Scientist: The starting design is an antibody Fv against the bacterial RNA-binding protein KhpA.

Target: MSELKDLINYVSKALVDMPDHVEVNEIVGEQTTVIELKVDKSDLGKVIGKQGRTARALRTILNAASTKLKKRSVLEIIE

Starting design: VH: EVQLVQSGAEVKKPGSSVKVSCKASGGSFRLQGISWVRQAPGQGLEWMGGIILFEDKTNYAQKFQGRVTITADESTSTAYMELSSLRSEDTAVYYCARLGILSPFSLESWGQGTLVTVSS VL: NFMLTQPHSVSESPGKTVTISCTRSSGDIEVHGVYWYQQRPGSAPTTVIYRNNKRPSGVPDRFSGSIDSSSNSASLTISGLKTEDEADYYCQSYDISSKIRVFGGGTKLTVL

How does it sit?

Colleague: Every structure and binding effect here is computed by a model that predicts and assesses the interface; nothing is measured. Binder residues are marked HC (heavy chain) or LC (light chain), unmarked residues are the target's, and numbering is sequential along each chain.

CDR-H3 spans the target's helices, at Ile48 and Arg59, and its strand from Val74 to Ile77. HC Phe54 rests against Arg56 and Arg59, while LC Arg51 forms salt bridges with Glu36 and Glu76. This design is our reference until a variant outperforms it.

Scientist: The first trial puts isoleucine in place of HC Phe54 and aspartate in place of HC Ser103. What happens?

Colleague: Predicted affinity is far lower. The phenylalanine lay against arginines and the serine hydrogen-bonded to Glu76, which might repel aspartate. The variant cannot be placed reliably, so its contacts are unknown.

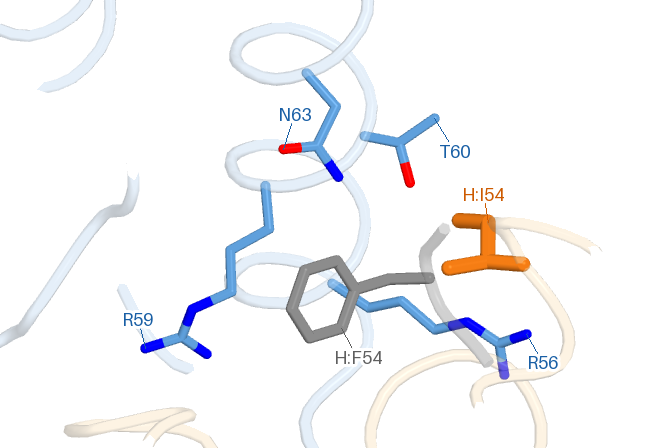
Isoleucine in place of HC Phe54, overlaid on the earlier pose near Arg56 and Arg59, with the old side chain gray, the new orange and target residues blue. Throughout, dashed lines are the polar contacts of just the one model drawn; only those that persist from model to model count as bonds in the text.

Scientist: What about tryptophan in place of both HC Arg30 and HC Gln32?

Colleague: Predicted binding is about the same. HC Trp30 loses glancing contacts with Gln51 and Arg56, while HC Trp32 trades a faint touch on Arg59 for packing against Ala55 and Arg56. The reference stays.

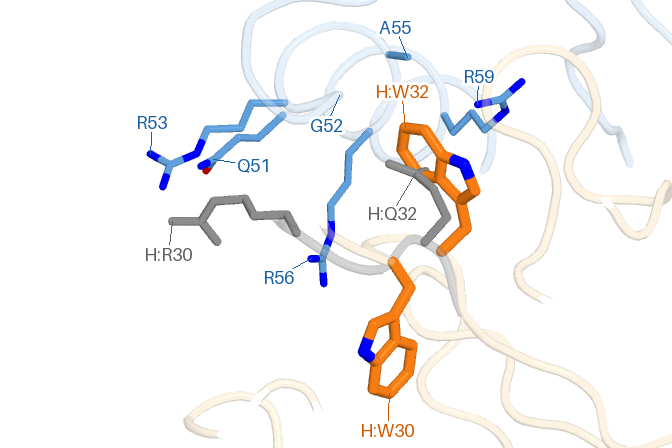
Tryptophan in place of HC Arg30 and HC Gln32, near Gln51, Ala55 and Arg56.

Scientist: Isoleucine in place of HC Leu31, with arginine in place of LC Ser57?

Colleague: It performs similarly in silico and is not kept. The isoleucine loses a marginal Arg56 contact, and the arginine only grazes Lys41 and Glu79. The serine's hydrogen bond to Glu79 seems dispensable.

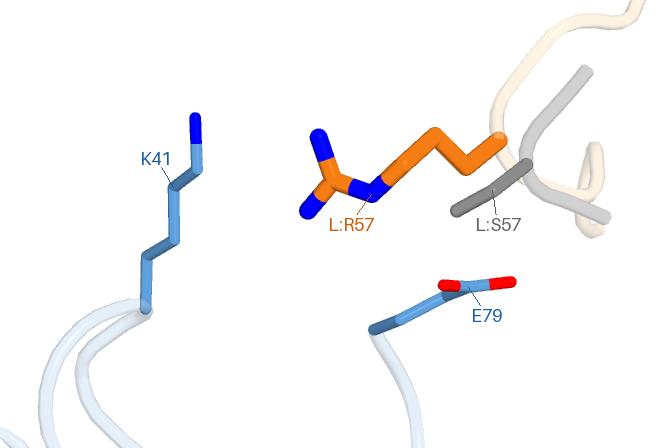
Arginine in place of LC Ser57, near Lys41 and Glu79.

Scientist: Isoleucine in place of HC Pro104, and proline in place of LC Ser97?

Colleague: This is a better predicted binder and becomes the reference. HC Ile104 retains packing on Arg59, adds hydrophobic contact with Val74 and hydrogen-bonds to Glu76 through its backbone, which unlike proline's has an amide hydrogen. Where serine skimmed Thr32 and Arg72, LC Pro97 meets Gln31 and makes a backbone hydrogen bond to Arg72. Either mutation could be responsible.

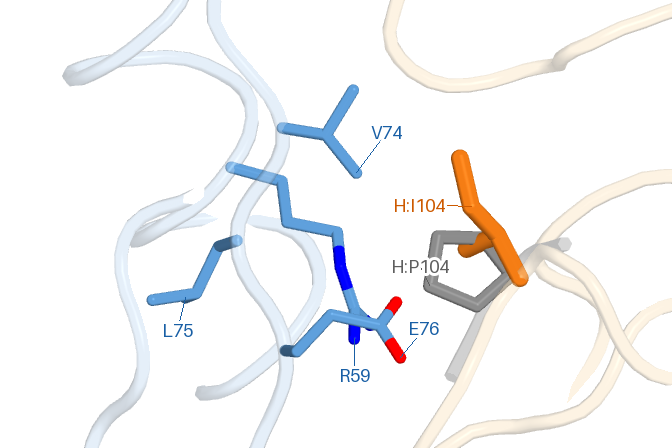
Isoleucine in place of HC Pro104, near Arg59, Val74 and Glu76.

Scientist: How about aspartate in place of HC Glu55 and lysine in place of LC Glu30?

Colleague: Predicted affinity is higher, and both carry forward. The shorter acid hydrogen-bonds to Asn63 instead of just leaning on it. LC position 30 has no stable contact before or after, though lysine might suit the target's acidic strands. Their contributions cannot be separated.

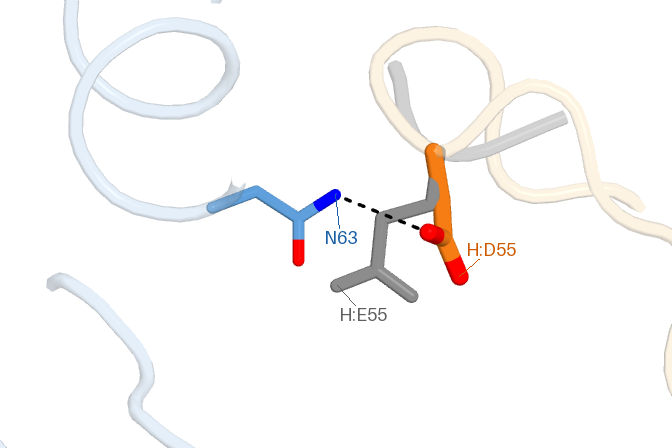
Aspartate in place of HC Glu55, beside Asn63.

Scientist: Isoleucine in place of HC Leu99, plus glutamate in place of LC Asp28?

Colleague: That underperforms the reference in silico. Neither original residue holds the target, nor does the isoleucine. The longer acid hydrogen-bonds to the backbone of target Glu30 but approaches its negative charge. Repulsion may contribute, as may losing the bond from HC Gln32 to Arg59.

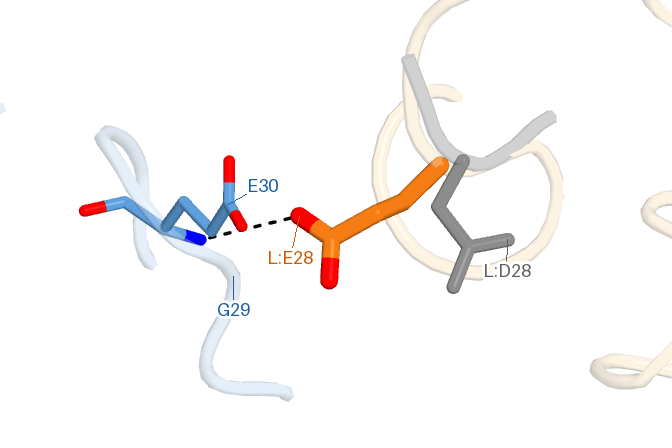
Glutamate in place of LC Asp28, near target Gly29 and Glu30.

Scientist: And glutamate in place of LC Asp28 with tryptophan in place of HC Ser106?

Colleague: It is predicted to bind far worse. The glutamate reaches Gly29 and the backbone of target Glu30, but HC Gln32 lets go of Gly52, Arg56 and Arg59. Tryptophan, like the serine, makes no lasting target contact, so its bulk may disturb the loops indirectly.

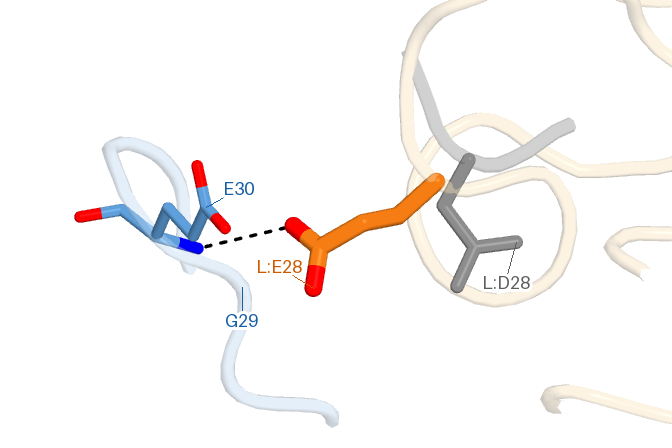
Glutamate in place of LC Asp28, beside target Gly29 and Glu30.

Scientist: Methionine in place of HC Phe105, and tyrosine in place of LC Arg101?

Colleague: The pair outperforms the reference in silico and replaces it. Methionine covers Val74 and Glu76 as phenylalanine did, perhaps fitting more flexibly, while LC position 101 stays off the target. HC Phe54 gains Arg56 packing and a backbone hydrogen bond to Thr60, and HC Asp55 loses its Asn63 bond. These contacts single out neither mutation.

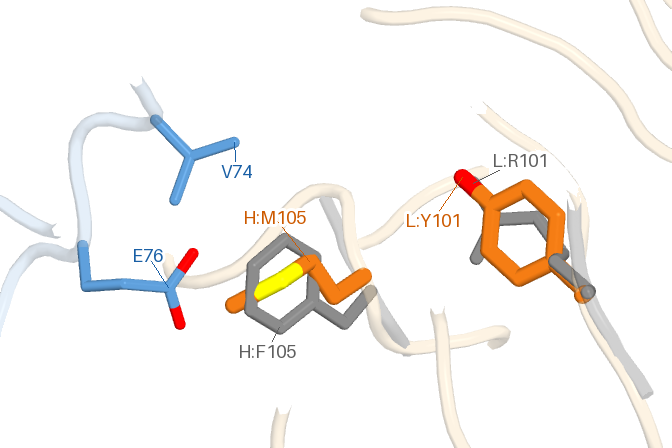
Methionine in place of HC Phe105 and tyrosine in place of LC Arg101, with Val74 and Glu76.

Scientist: What of leucine in place of HC Asp55 and histidine in place of HC Leu102?

Colleague: Predicted affinity hardly moves, so the reference stands. Leucine sits more fully against Asn63. Histidine preserves the backbone bonds to Arg59 and Ile77 and the packing on Ile77 and Glu79, adding a hydrogen bond to Glu79.

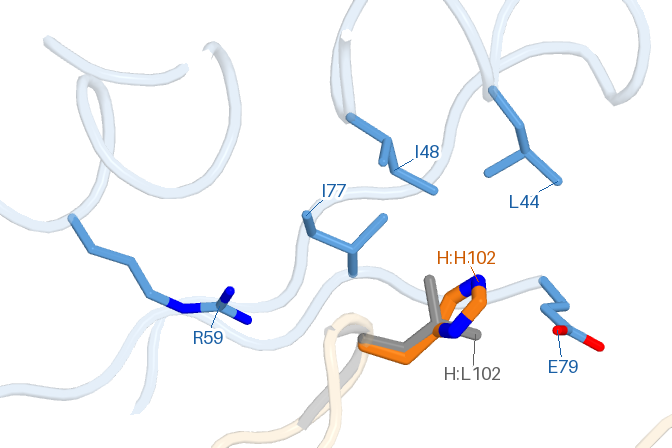
Histidine in place of HC Leu102, near Arg59, Ile77 and Glu79.

Scientist: Glycine in place of HC Leu102, with threonine in place of HC Ile104?

Colleague: Together they are predicted to impair binding greatly. Glycine keeps only the backbone bond to Arg59, threonine exchanges packing on Arg59 and Val74 for hydrogen bonding to Glu76, and the pose shifts. Removing the leucine side chain plausibly loosens the loop's hold on Ile77.

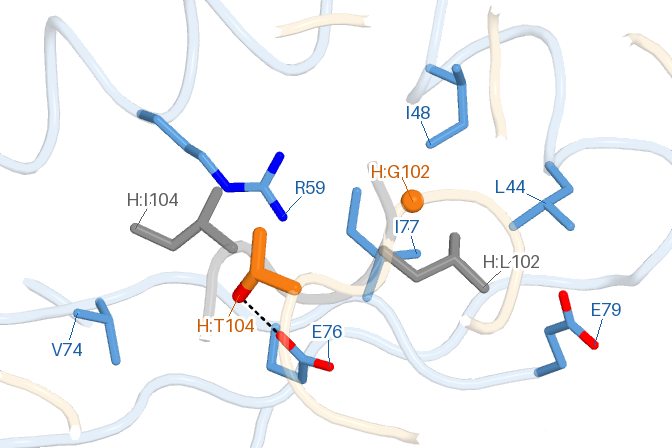
Glycine in place of HC Leu102 and threonine in place of HC Ile104, near Arg59, Glu76 and Ile77.

Scientist: Isoleucine in place of HC Phe54, and threonine in place of HC Ser103?

Colleague: That is a far poorer predicted binder. Threonine maintains the Glu76 hydrogen bond, but isoleucine keeps only Arg59, losing Arg56 and Thr60. The salt bridge from HC Glu74 to Arg56 also goes. A flat aromatic ring may suit these arginines better than a branched chain.

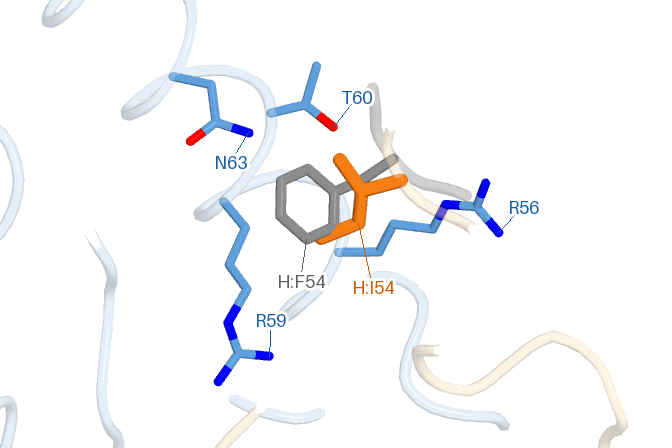
Isoleucine in place of HC Phe54, near Arg56, Arg59 and Thr60.

Scientist: Glutamate in place of HC Asp55, plus alanine in place of HC Ser106?

Colleague: Predicted binding is essentially unchanged, and neither is kept. Either acid merely brushes Asn63, and alanine, like serine, has no persistent target contact. The acid's length seems unimportant here.

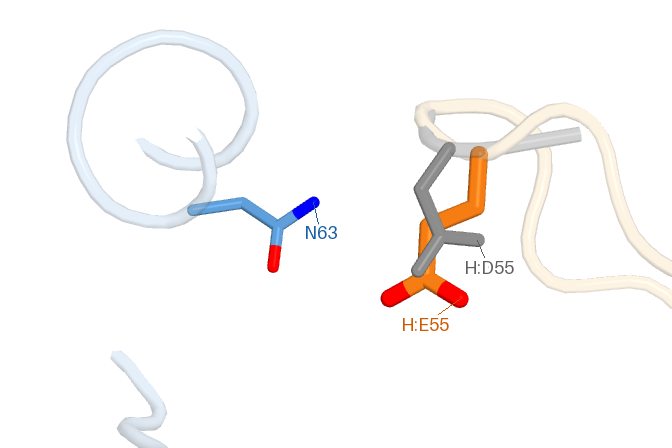
Glutamate in place of HC Asp55, beside Asn63.

Scientist: How do asparagine in place of HC Leu31 and leucine in place of HC Ile104 fare?

Colleague: Predicted affinity is much lower. Asparagine turns a faint Arg56 contact into hydrogen bonds with Arg56 and the Gln51 backbone, while HC Leu104 keeps Arg59 but loses Val74. HC Gln32 and HC Leu53 lose their hydrogen bonds, so the new bonds may displace more useful ones.

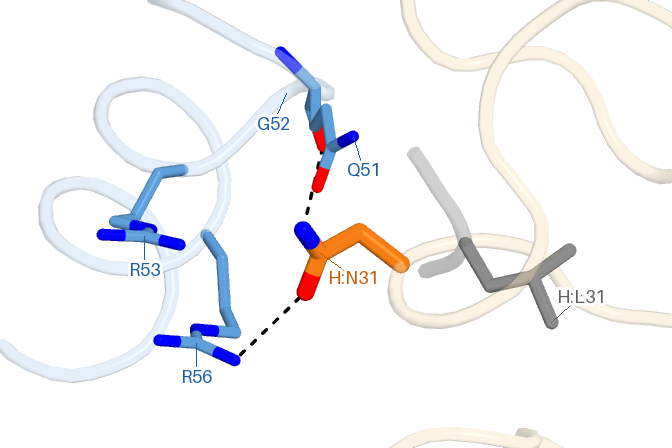
Asparagine in place of HC Leu31, near Gln51, Gly52 and Arg56.

Scientist: Phenylalanine in place of both HC Asp55 and HC Met105?

Colleague: It underperforms heavily in silico. Local contacts with Asn63, Val74 and Glu76 look much as before and do not explain it, though HC Gln32 and HC Leu53 again lose hydrogen bonds. Earlier references carried HC Phe105, so that residue can be accommodated.

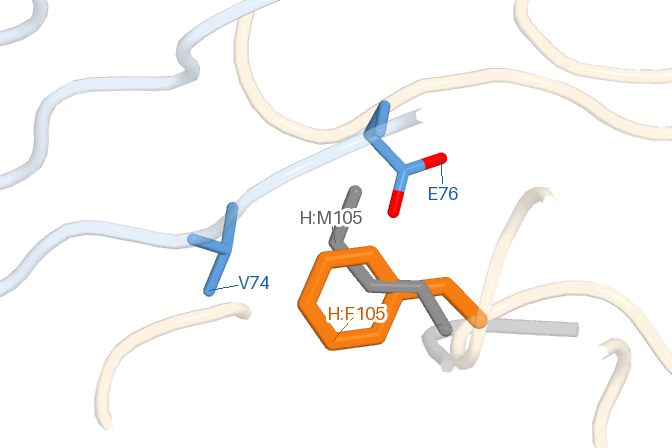
Phenylalanine in place of HC Met105, near Val74 and Glu76.

Scientist: Tyrosine in place of HC Arg30, with asparagine in place of HC Ile104?

Colleague: It is predicted to bind about as well, and the reference remains. Tyrosine gives up the packing on Gln51, and asparagine holds Arg59 without Val74. Neither lost contact appears essential.

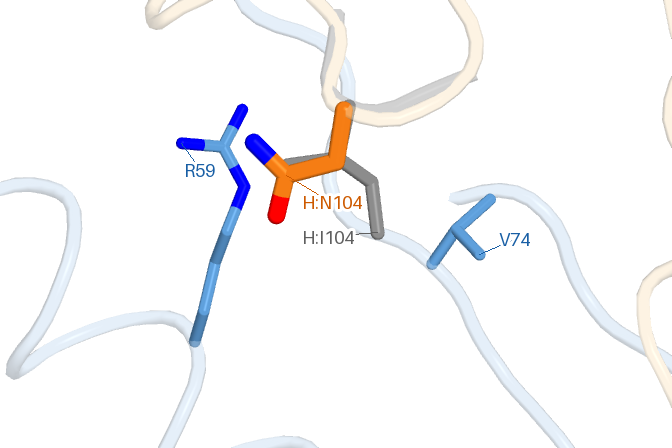
Asparagine in place of HC Ile104, near Arg59 and Val74.

Scientist: Isoleucine in place of HC Phe54, and glutamate in place of HC Ile101?

Colleague: The variant is predicted to bind much worse. HC Ile54 still meets Arg56 and Arg59 but loses the backbone bond to Thr60. Glutamate loses the backbone bond to Arg59 and sets a charge against hydrophobic Ile48, which is probably costly.

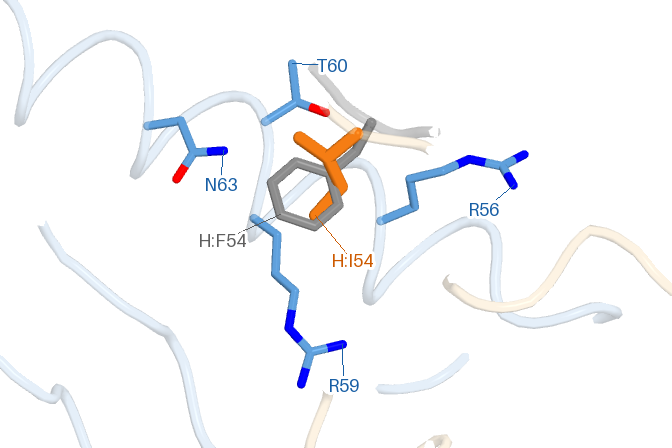
Isoleucine in place of HC Phe54, with Arg56, Arg59 and Thr60.

Scientist: What about threonine in place of HC Ile104 and isoleucine in place of LC Pro97?

Colleague: It is a poorer predicted binder. Threonine keeps Arg59 but loses Val74, while isoleucine adds Arg72 to the Thr32 contact. Since HC Asn104 also lost Val74 without an overall penalty, losing proline's rigidity may matter more.

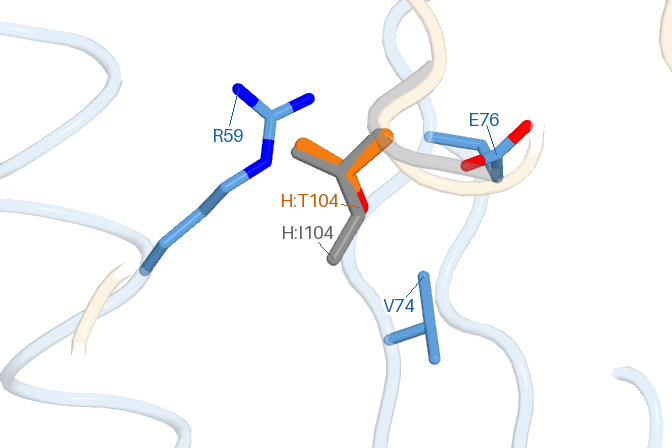
Threonine in place of HC Ile104, near Arg59, Val74 and Glu76.

Scientist: Asparagine in place of HC Leu102, with tyrosine in place of LC Ile96?

Colleague: Predicted affinity is far lower. Asparagine retains the backbone bonds but swaps packing on Glu79 for a hydrogen bond. Tyrosine leaves Arg72 and reaches Val34 and Glu76. HC Gln32 and HC Leu53 lose their hydrogen bonds, suggesting that the new contacts come at the helical side's expense.

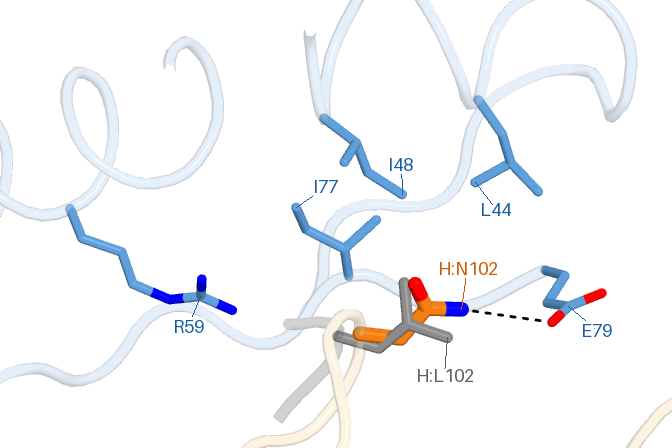
Asparagine in place of HC Leu102, near Arg59, Ile77 and Glu79.

Scientist: Which design comes out best overall?

Colleague: The one carrying HC Asp55, HC Ile104, HC Met105, LC Lys30, LC Pro97 and LC Tyr101. It is predicted to bind far better than the start, with a confidently modelled interface.

Final design: VH: EVQLVQSGAEVKKPGSSVKVSCKASGGSFRLQGISWVRQAPGQGLEWMGGIILFDDKTNYAQKFQGRVTITADESTSTAYMELSSLRSEDTAVYYCARLGILSIMSLESWGQGTLVTVSS VL: NFMLTQPHSVSESPGKTVTISCTRSSGDIKVHGVYWYQQRPGSAPTTVIYRNNKRPSGVPDRFSGSIDSSSNSASLTISGLKTEDEADYYCQSYDIPSKIYVFGGGTKLTVL

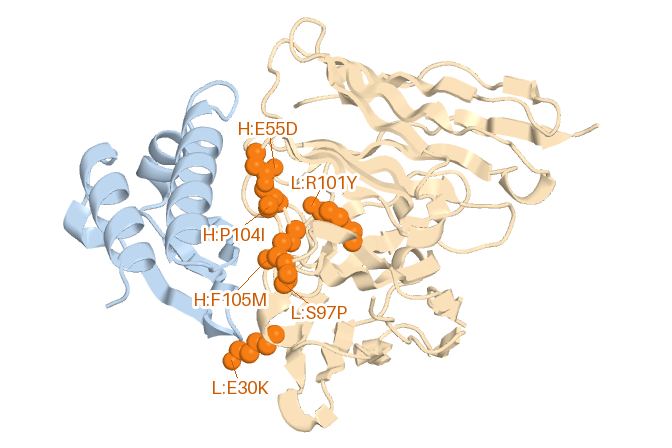
The final complex, with the target pale blue, the binder pale orange and side chains that differ from the start as orange spheres.

Scientist: So what does this target want from a binder?

Colleague: Mutations came in pairs, so individual preferences are inferences. The predictions favor a CDR-H3 bridging helices and strand: hydrophobic HC Ile101 on Ile48, leucine or histidine at HC 102 with its backbone paired to Ile77, the HC Ser103 hydroxyl on Glu76, and HC Ile104 and HC Met105 over Val74.

On the helical side, they favor aromatic HC Phe54 against Arg56 and Arg59, with intact hydrogen bonds from HC Gln32 and the HC Leu53 backbone. On the strands, they favor positive LC Arg51 by Glu36, and nonpolar LC Ile96 and LC Pro97 at Thr32.

They disfavor designs with acids at HC 101 or 103, isoleucine at HC 54, glycine at HC 102, tryptophan at HC 106 or glutamate at LC 28, and new contacts that cost the hydrogen bonds around Arg56 and Arg59.